Biochemist: The target is ribonuclease G from Pasteurellaceae, possibly a single domain of it: MLCDECPTCHGRGRVKTVETVCYEIMREIIRVYHLFSSEQFVVYASPAVSEYLINEESHGLLPEVEMFIGKRVKVKTEQFYNQEQFDVVVM

The starting nanobody, numbered sequentially along its chain, is: QVQLQESGGGLVQAGGSLRLSCAASGRIDSMLLEGWFRKAPGKEREFVAAILRRDGEIYYADSVKGRFAFSRDNAKNTVYLQMNSLKPEDTAVYYCVAQLSYSGGGVSLDDLDYWGQGTQVTVSS

The two are predicted to dock like this:
């Protein structure tokens, strides 16, 4: 399921699932990796997405991306982000 | 809309020091990262130093660690790069850079980053 009903988004319809947002984050990291000579990545995400990314590290999602790009990815939780909001920072 | 203006570049002897400044103006509340990248002829743009604005963490590239010091004056919305023990390898155009948060989710780094015009640093032997 790519979207859930948004309980706080009056008239806005549906919101992407946590899993869908995580996939989008991984895709964005790989896209950015091709653009810059960088040392690491920082991802800002909602609490739900951040928890999923961190807890899923033992299942290989984030570590697989880190191994592919050869760089570390740090996850930071943003309390006010919507479930769909994220930012990828490269440095 | 963010505008970045660098100053402080120049010619210096190896072992010398320079201090770069970057004044930021406009919609600076959305900045997630503020810092410095450099471009030397024949090389890709490389990260030098930056701050993550939300938590105050400062990062340095390994090649400058211990020699360069980053600082910020919040009242003036200005960041500084104190460059000590300069080497000929530090010769480059230095750019002030800001990476912003987008309200709609997702990030296109080609459009996100605001770059100053650059300031030339030349280190002679």
């Amino acid at each position: 399921m790519l979207c859930d009903e948004c309980p706080t988004c009056h008239g806005r319809g549906r919101v992407k699932t946590v899993e869908t947002v995580c996939y989008e984050i991984m895709r964005e990291i790989i896209r950015v990796y091709h653009l810059f000579s960088s040392e690491q990545f920082v991802v800002y995400a909602s609490p739900a997405v951040s928890e999923y990314l961190i807890n899923e590290e033992s299942h290989g999602l984030l570590p697989e991306v880190e191994m592919f790009i050869g760089k570390r990815v740090k996850v930071k939780t943003e309390q006010f982000y919507n479930q769909e909001q994220f930012d990828v920072v490269v440095m | 809309q963010v505008q970045l203006q660098e100053s402080g570049g120049g010619l210096v002897q190896a072992g010398g020091s320079l201090r770069l400044s970057c004044a930021a103006s406009g919609r600076i509340d959305s900045m997630l990262l503020e810092g410095w990248f450099r471009k030397a002829p024949g090389k890709e743009r490389e990260f030098v130093a930056a701050i993550l604005r939300r938590d105050g963490e400062i990062y340095y590239a390994d090649s400058v660690k211990g020699r360069f010091a980053f600082s910020r004056d919040n009242a003036k919305n200005t960041v500084y790069l104190q460059m000590n023990s300069l080497k000929p390898e530090d010769t480059a155009v230095y750019y002030c850079v800001a990476q912003l948060s987008y309200s709609g989710g997702g990030v296109s780094l080609d459009d996100l980053d605001y770059w100053g015009q650059g300031t030339q640093v030349t280190v002679s032997s």

Structural biologist: Every structure and change in binding discussed here is a computational prediction, not an experimental observation.

Biochemist: What does Q99->M do in the binder's CDR3?

Structural biologist: It ranks far worse than the starting design. The glutamine hydrogen-bonds to the backbone of target V90, and with methionine the model cannot place the nanobody reliably. Methionine is similar in length but has no amide, so I infer that this site needs a polar group to meet the target's backbone.

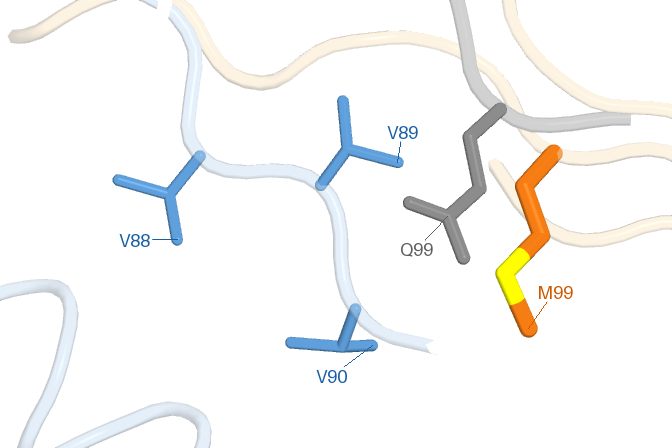
Binder substitution Q99->M near target V88, V89 and V90, with the old side chain gray, the new one orange and target residues blue. Here and below, any dashes link polar atoms that lie close in one sampled model; some don't hold up in repeat predictions, and the text doesn't count them.

Biochemist: And L52->I, in CDR2?

Structural biologist: That variant is much less likely to bind, by the model. Leucine rests against target V42, K76 and M91, whereas isoleucine leaves the docking uncertain. The two are equally hydrophobic, but isoleucine branches right next to the backbone, which may be an awkward shape here.

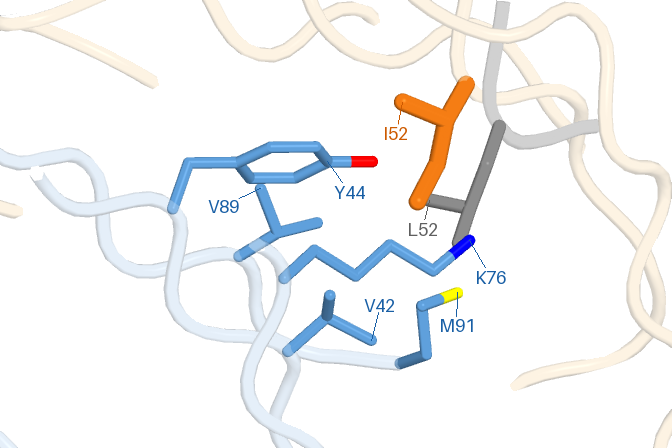
Binder substitution L52->I, shown with target V42, Y44, K76, V89 and M91.

Biochemist: What about L52->Y?

Structural biologist: Predicted affinity is far lower than for the starting design. Leucine's fit against target V42, K76 and M91 gives way to no dependable binding arrangement. A large, rigid ring may be too much for the space that leucine fills.

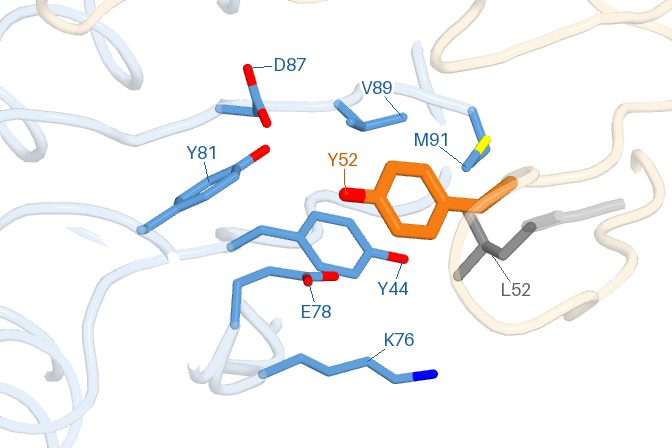
Binder substitution L52->Y amid target Y44, K76, E78, Y81, D87, V89 and M91.

Biochemist: How does R54->N + Y59->W + S101->H fare?

Structural biologist: It ranks far worse. In the starting design, binder R54 forms a salt bridge with target E78 and hydrogen-bonds to target Y81. In the same CDR2 loop, binder Y59 lies against target Q40 and M91 and hydrogen-bonds to target K74, while binder S101 in CDR3 hydrogen-bonds to target Y81 and D87. The variant removes a charge and enlarges two side chains, and no convincing complex emerges. I cannot assign the loss to any one substitution.

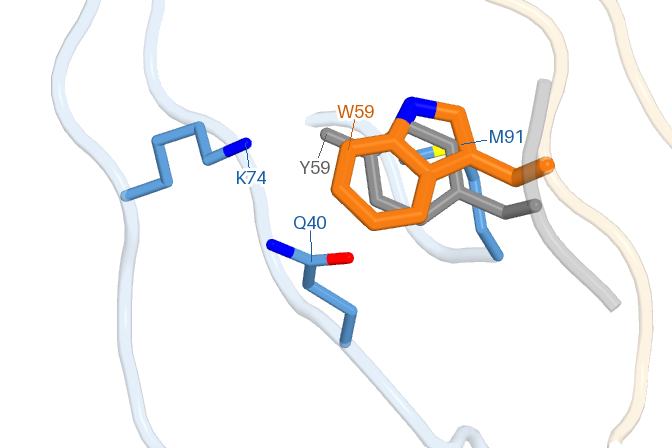
Binder substitution Y59->W beside target Q40, K74 and M91.

Biochemist: What happens with L52->K?

Structural biologist: It is predicted to destabilize the complex severely, and the model settles on no clear orientation. Lysine would bring a positive charge to where leucine meets the nonpolar target V42 and M91, close to the positive target K76. Burying that charge beside another is a plausible cost.

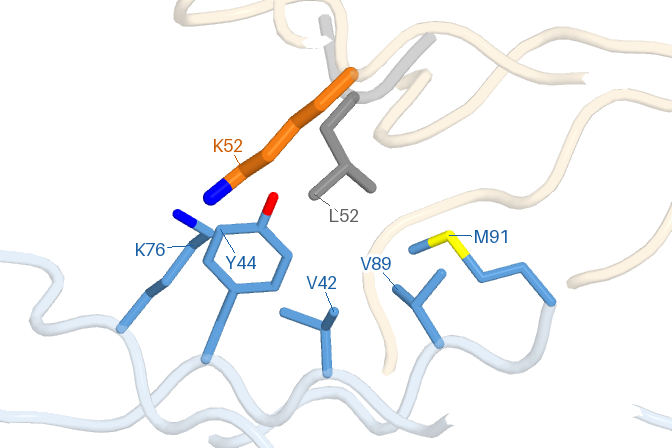
Binder substitution L52->K laid onto the earlier design's pose, with target V42, Y44, K76, V89 and M91.

Biochemist: And L32->D + Y59->L + G105->V?

Structural biologist: Predicted affinity is much lower, with no trustworthy placement. Binder L32, in CDR1, sits against target Y44, D87 and V89, so aspartate would put a negative charge beside an acid and on nonpolar surface. Leucine at 59 cannot make the tyrosine's hydrogen bond to target K74. Binder G105 only grazes target E84 and Q85, though valine could restrict the CDR3 backbone. Any of these might contribute, and the starting design remains the best design so far.

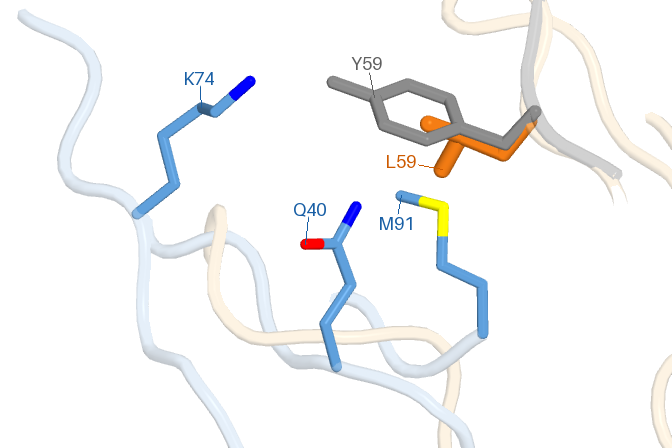
Binder substitution Y59->L laid onto the earlier design's pose, with target Q40, K74 and M91.

Biochemist: What does R54->K do?

Structural biologist: It ranks about the same, and arginine stays. Lysine preserves the salt bridge to target E78, gives up the contact and hydrogen bond with target Y81, and leans on target Y44 instead. That suggests either basic side chain can serve here, and that the bond to Y81 is replaceable.

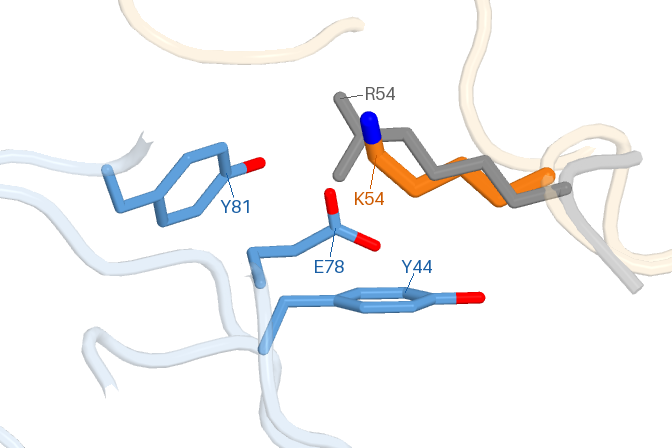
Binder substitution R54->K with target Y44, E78 and Y81.

Biochemist: How about S108->R, in CDR3?

Structural biologist: This variant is more likely to bind, by the model, and becomes the best design so far. Serine only brushes target E28, whereas arginine lies against R31 on a target helix. That brings two positive charges close together, so the contacts don't fully explain the gain. Arginines can stack their flat ends, and the added contact may outweigh the repulsion.

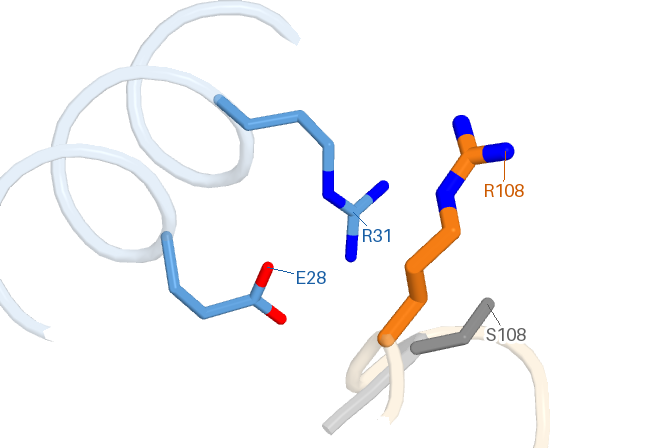
Binder substitution S108->R near target E28 and R31.

Biochemist: With R108 in place, what does S101->R do?

Structural biologist: It ranks far worse than the best design so far. Serine's hydrogen bonds to target Y81 and D87 go, and the arginine simply rests on Y81. Binder R54 also loses its hold on Y81, while binder D55 gains contact with target K76. An arginine near target D87 might look attractive, but no salt bridge forms. The long side chain probably fits poorly where serine sat.

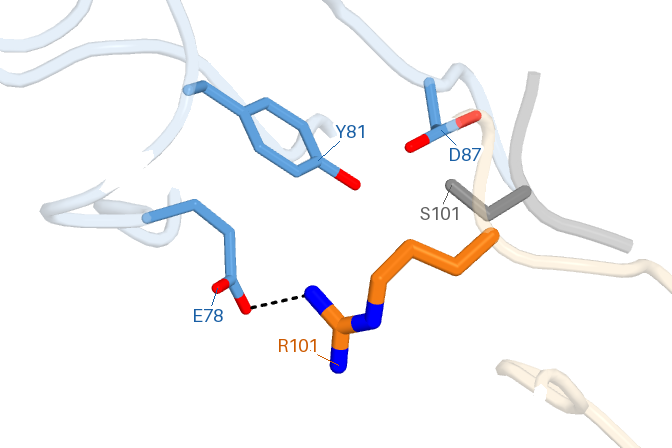
Binder substitution S101->R with target E78, Y81 and D87.

Biochemist: And L112->R, further along CDR3?

Structural biologist: Predicted affinity is higher, so R112 joins R108 in the best design so far. Leucine has no consistent contact with the target. Arginine reaches target D87, lies against it, forms a salt bridge with it and hydrogen-bonds to the backbone of target V88. Its length and charge seem well matched to this acidic spot on a strand.

The framework also engages: binder R45 and F47 make backbone-to-backbone hydrogen bonds with target S37, and binder E46 touches that serine. Binder L109 loses its contact with target V32, so the gain may partly reflect a shift across the interface.

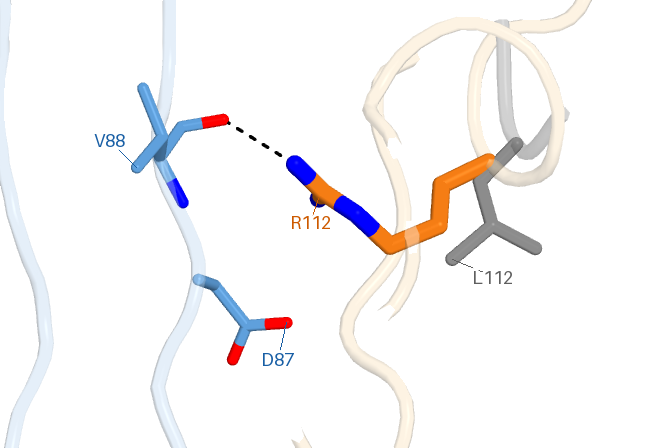
Binder substitution L112->R beside target D87 and V88.

Biochemist: What comes of G106->M?

Structural biologist: It is predicted to destabilize the complex greatly. The CDR3 glycine skims target E84 and F86, and methionine finds no lasting partner. Elsewhere, binder D62 replaces binder A61 against target E39, bringing two acids into contact. The local contacts explain little, but the loop may need glycine's flexibility.

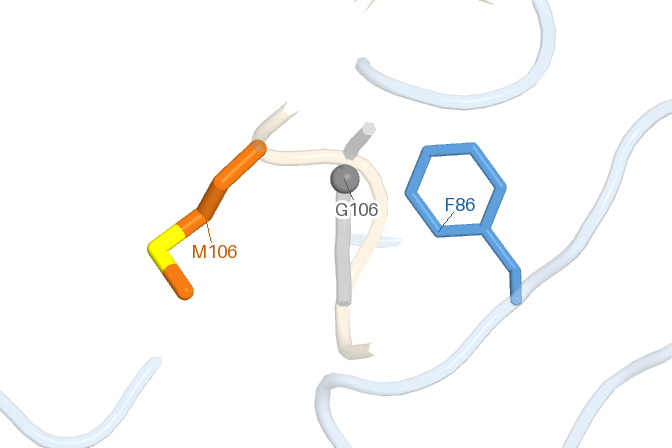
Binder substitution G106->M near target F86.

Biochemist: How does L32->M + S101->L + R112->G compare?

Structural biologist: By the model, it is far less likely to bind than the best design so far, and its position on the target is unresolved. Glycine cannot supply R112's bonds to target D87 and V88. Leucine cannot make S101's hydrogen bonds, and methionine changes the shape that binder L32 presents to target Y44, D87 and V89. Their separate effects are unknown.

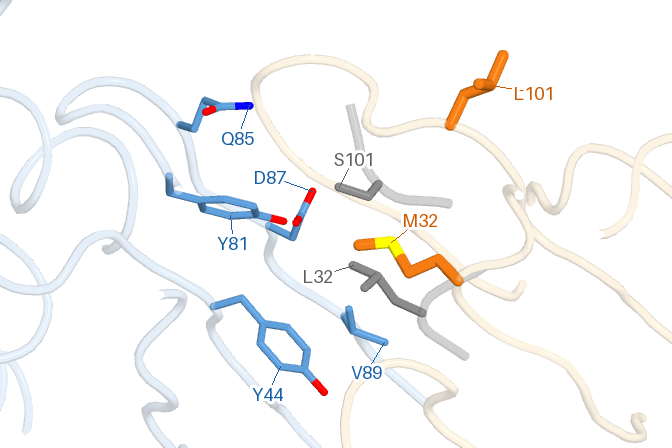
Binder substitutions L32->M and S101->L with target Y44, Y81, Q85, D87 and V89.

Biochemist: What about S101->K?

Structural biologist: Predicted affinity drops sharply. Like arginine, lysine touches target Y81 but makes neither of serine's hydrogen bonds to Y81 and D87. Binder R54 again parts from Y81, and binder A61 leaves target E39. The shared pattern suggests that long, basic side chains disturb this part of the interface.

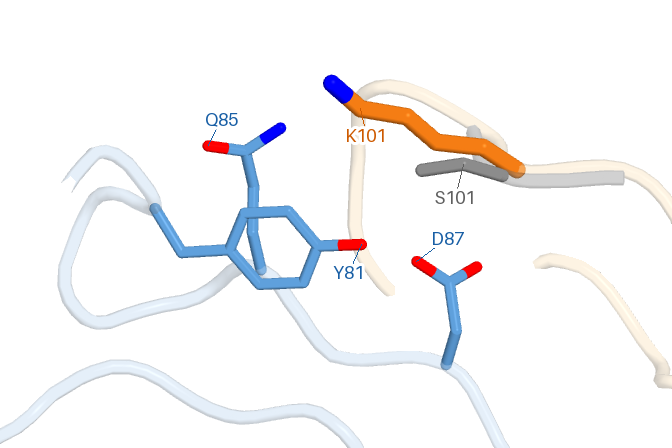
Binder substitution S101->K with target Y81, Q85 and D87.

Biochemist: And L52->M + Y59->H + Y102->S?

Structural biologist: It ranks better, and all three substitutions carry forward into the best design so far. By now binder L52 touches target V42 and M91; methionine keeps both and adds target Y44 and V89. Being flexible, unbranched and uncharged, it may fit this patch in a way that isoleucine, tyrosine and lysine do not.

Histidine at 59 stays against target M91 but loses the contact with target Q40 and the hydrogen bond to target K74. Serine at 102, in CDR3, retains the backbone hydrogen bonds to target Q85 and D87 and adds one from its side chain to D87. Meanwhile, binder R54 lets go of target Y81, and binder E57 loses its salt bridge with target K76. The gain belongs to the combination, since none of the three appears alone.

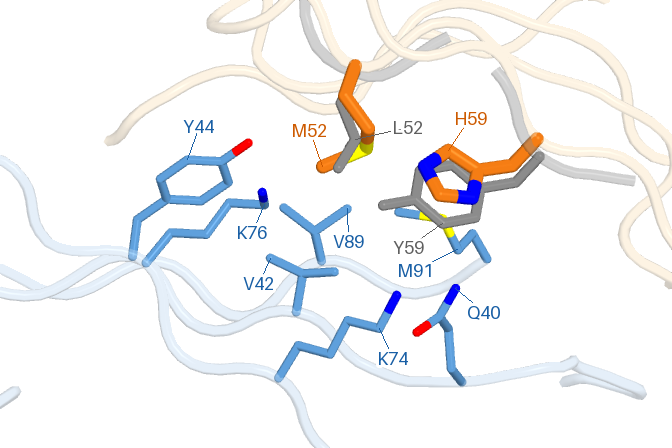
Binder substitutions L52->M and Y59->H with target Q40, V42, Y44, K74, K76, V89 and M91.

Biochemist: What does E57->Y do in CDR2?

Structural biologist: The variant is far less likely to bind, according to the model, which finds no reliable docking for it. The glutamate now makes only glancing contact with target K76, so direct contacts don't account for so large a loss. Its negative charge may still complement the nearby target lysines, or the ring may be hard to accommodate.

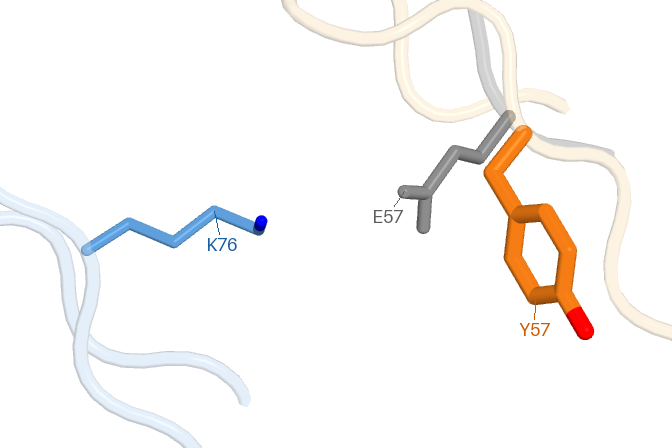
Binder substitution E57->Y near target K76.

Biochemist: And H59->G + S101->R + R112->E?

Structural biologist: That ranks far worse than the best design so far. Glycine gives up most of histidine's contact with target M91. Glutamate at 112 loses the bonds to target D87 and V88, as one might expect of an acid facing an acid. Binder S101 is by now only lightly in touch with target Y81 and D87, and its arginine replacement rests on Y81 and gains a salt bridge with target E78. Framework contacts shift too, and binder L109 loses its backbone hydrogen bond to target E28. The new salt bridge does not rescue the combination, though no single substitution can be blamed.

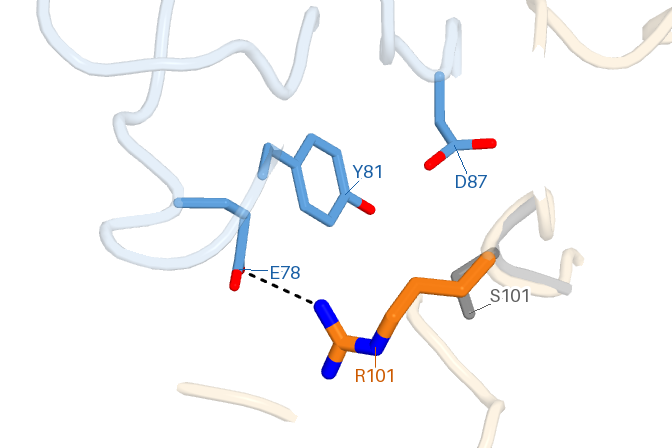
Binder substitution S101->R alongside target E78, Y81 and D87.

Biochemist: Which design is best overall?

Structural biologist: The one carrying L52->M + Y59->H + Y102->S + S108->R + L112->R. It ranks far better than the start, and the model is confident of its interface. Its sequence is: QVQLQESGGGLVQAGGSLRLSCAASGRIDSMLLEGWFRKAPGKEREFVAAIMRRDGEIHYADSVKGRFAFSRDNAKNTVYLQMNSLKPEDTAVYYCVAQLSSSGGGVRLDDRDYWGQGTQVTVSS

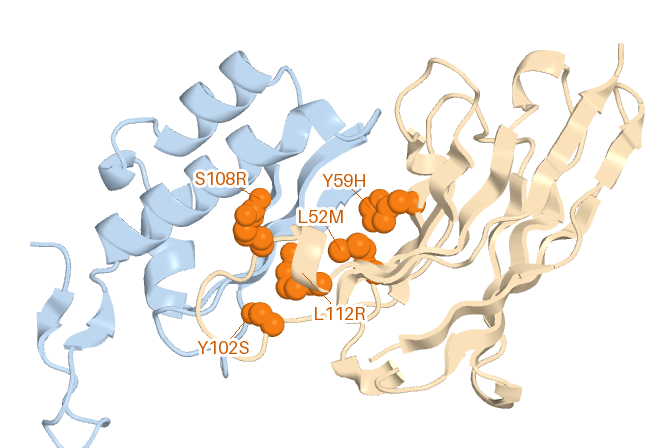
The whole final complex, with the target pale blue, the binder pale orange and the side chains that differ from the start as orange spheres.

Biochemist: So what does this target want from a binder?

Structural biologist: The predictions favor nonpolar cover for the strand surface formed by target V42, Y44, V89 and M91. Binder L32, L33 and M52 provide it, with F47 and H59 also against M91. Beside that patch, they favor polar partners for the target's backbone and D87: binder Q99 bonding to V90, S102 to Q85 and D87, and R112 to D87 and V88.

Around the edge, the favored design pairs opposite charges: a basic residue at binder 54 with target E78, binder D55 with target K76, and binder D110 with target R31. Binder R108 also lies against R31, despite their like charges. The framework covers target F36 and pairs its backbone with target S37.

The predictions argue against isoleucine, tyrosine or lysine at binder 52, methionine at 99 or 106, and tyrosine at 57. They also favor keeping the small serine at 101, since every variant with a larger residue there ranks far worse, although only arginine and lysine appear as lone substitutions.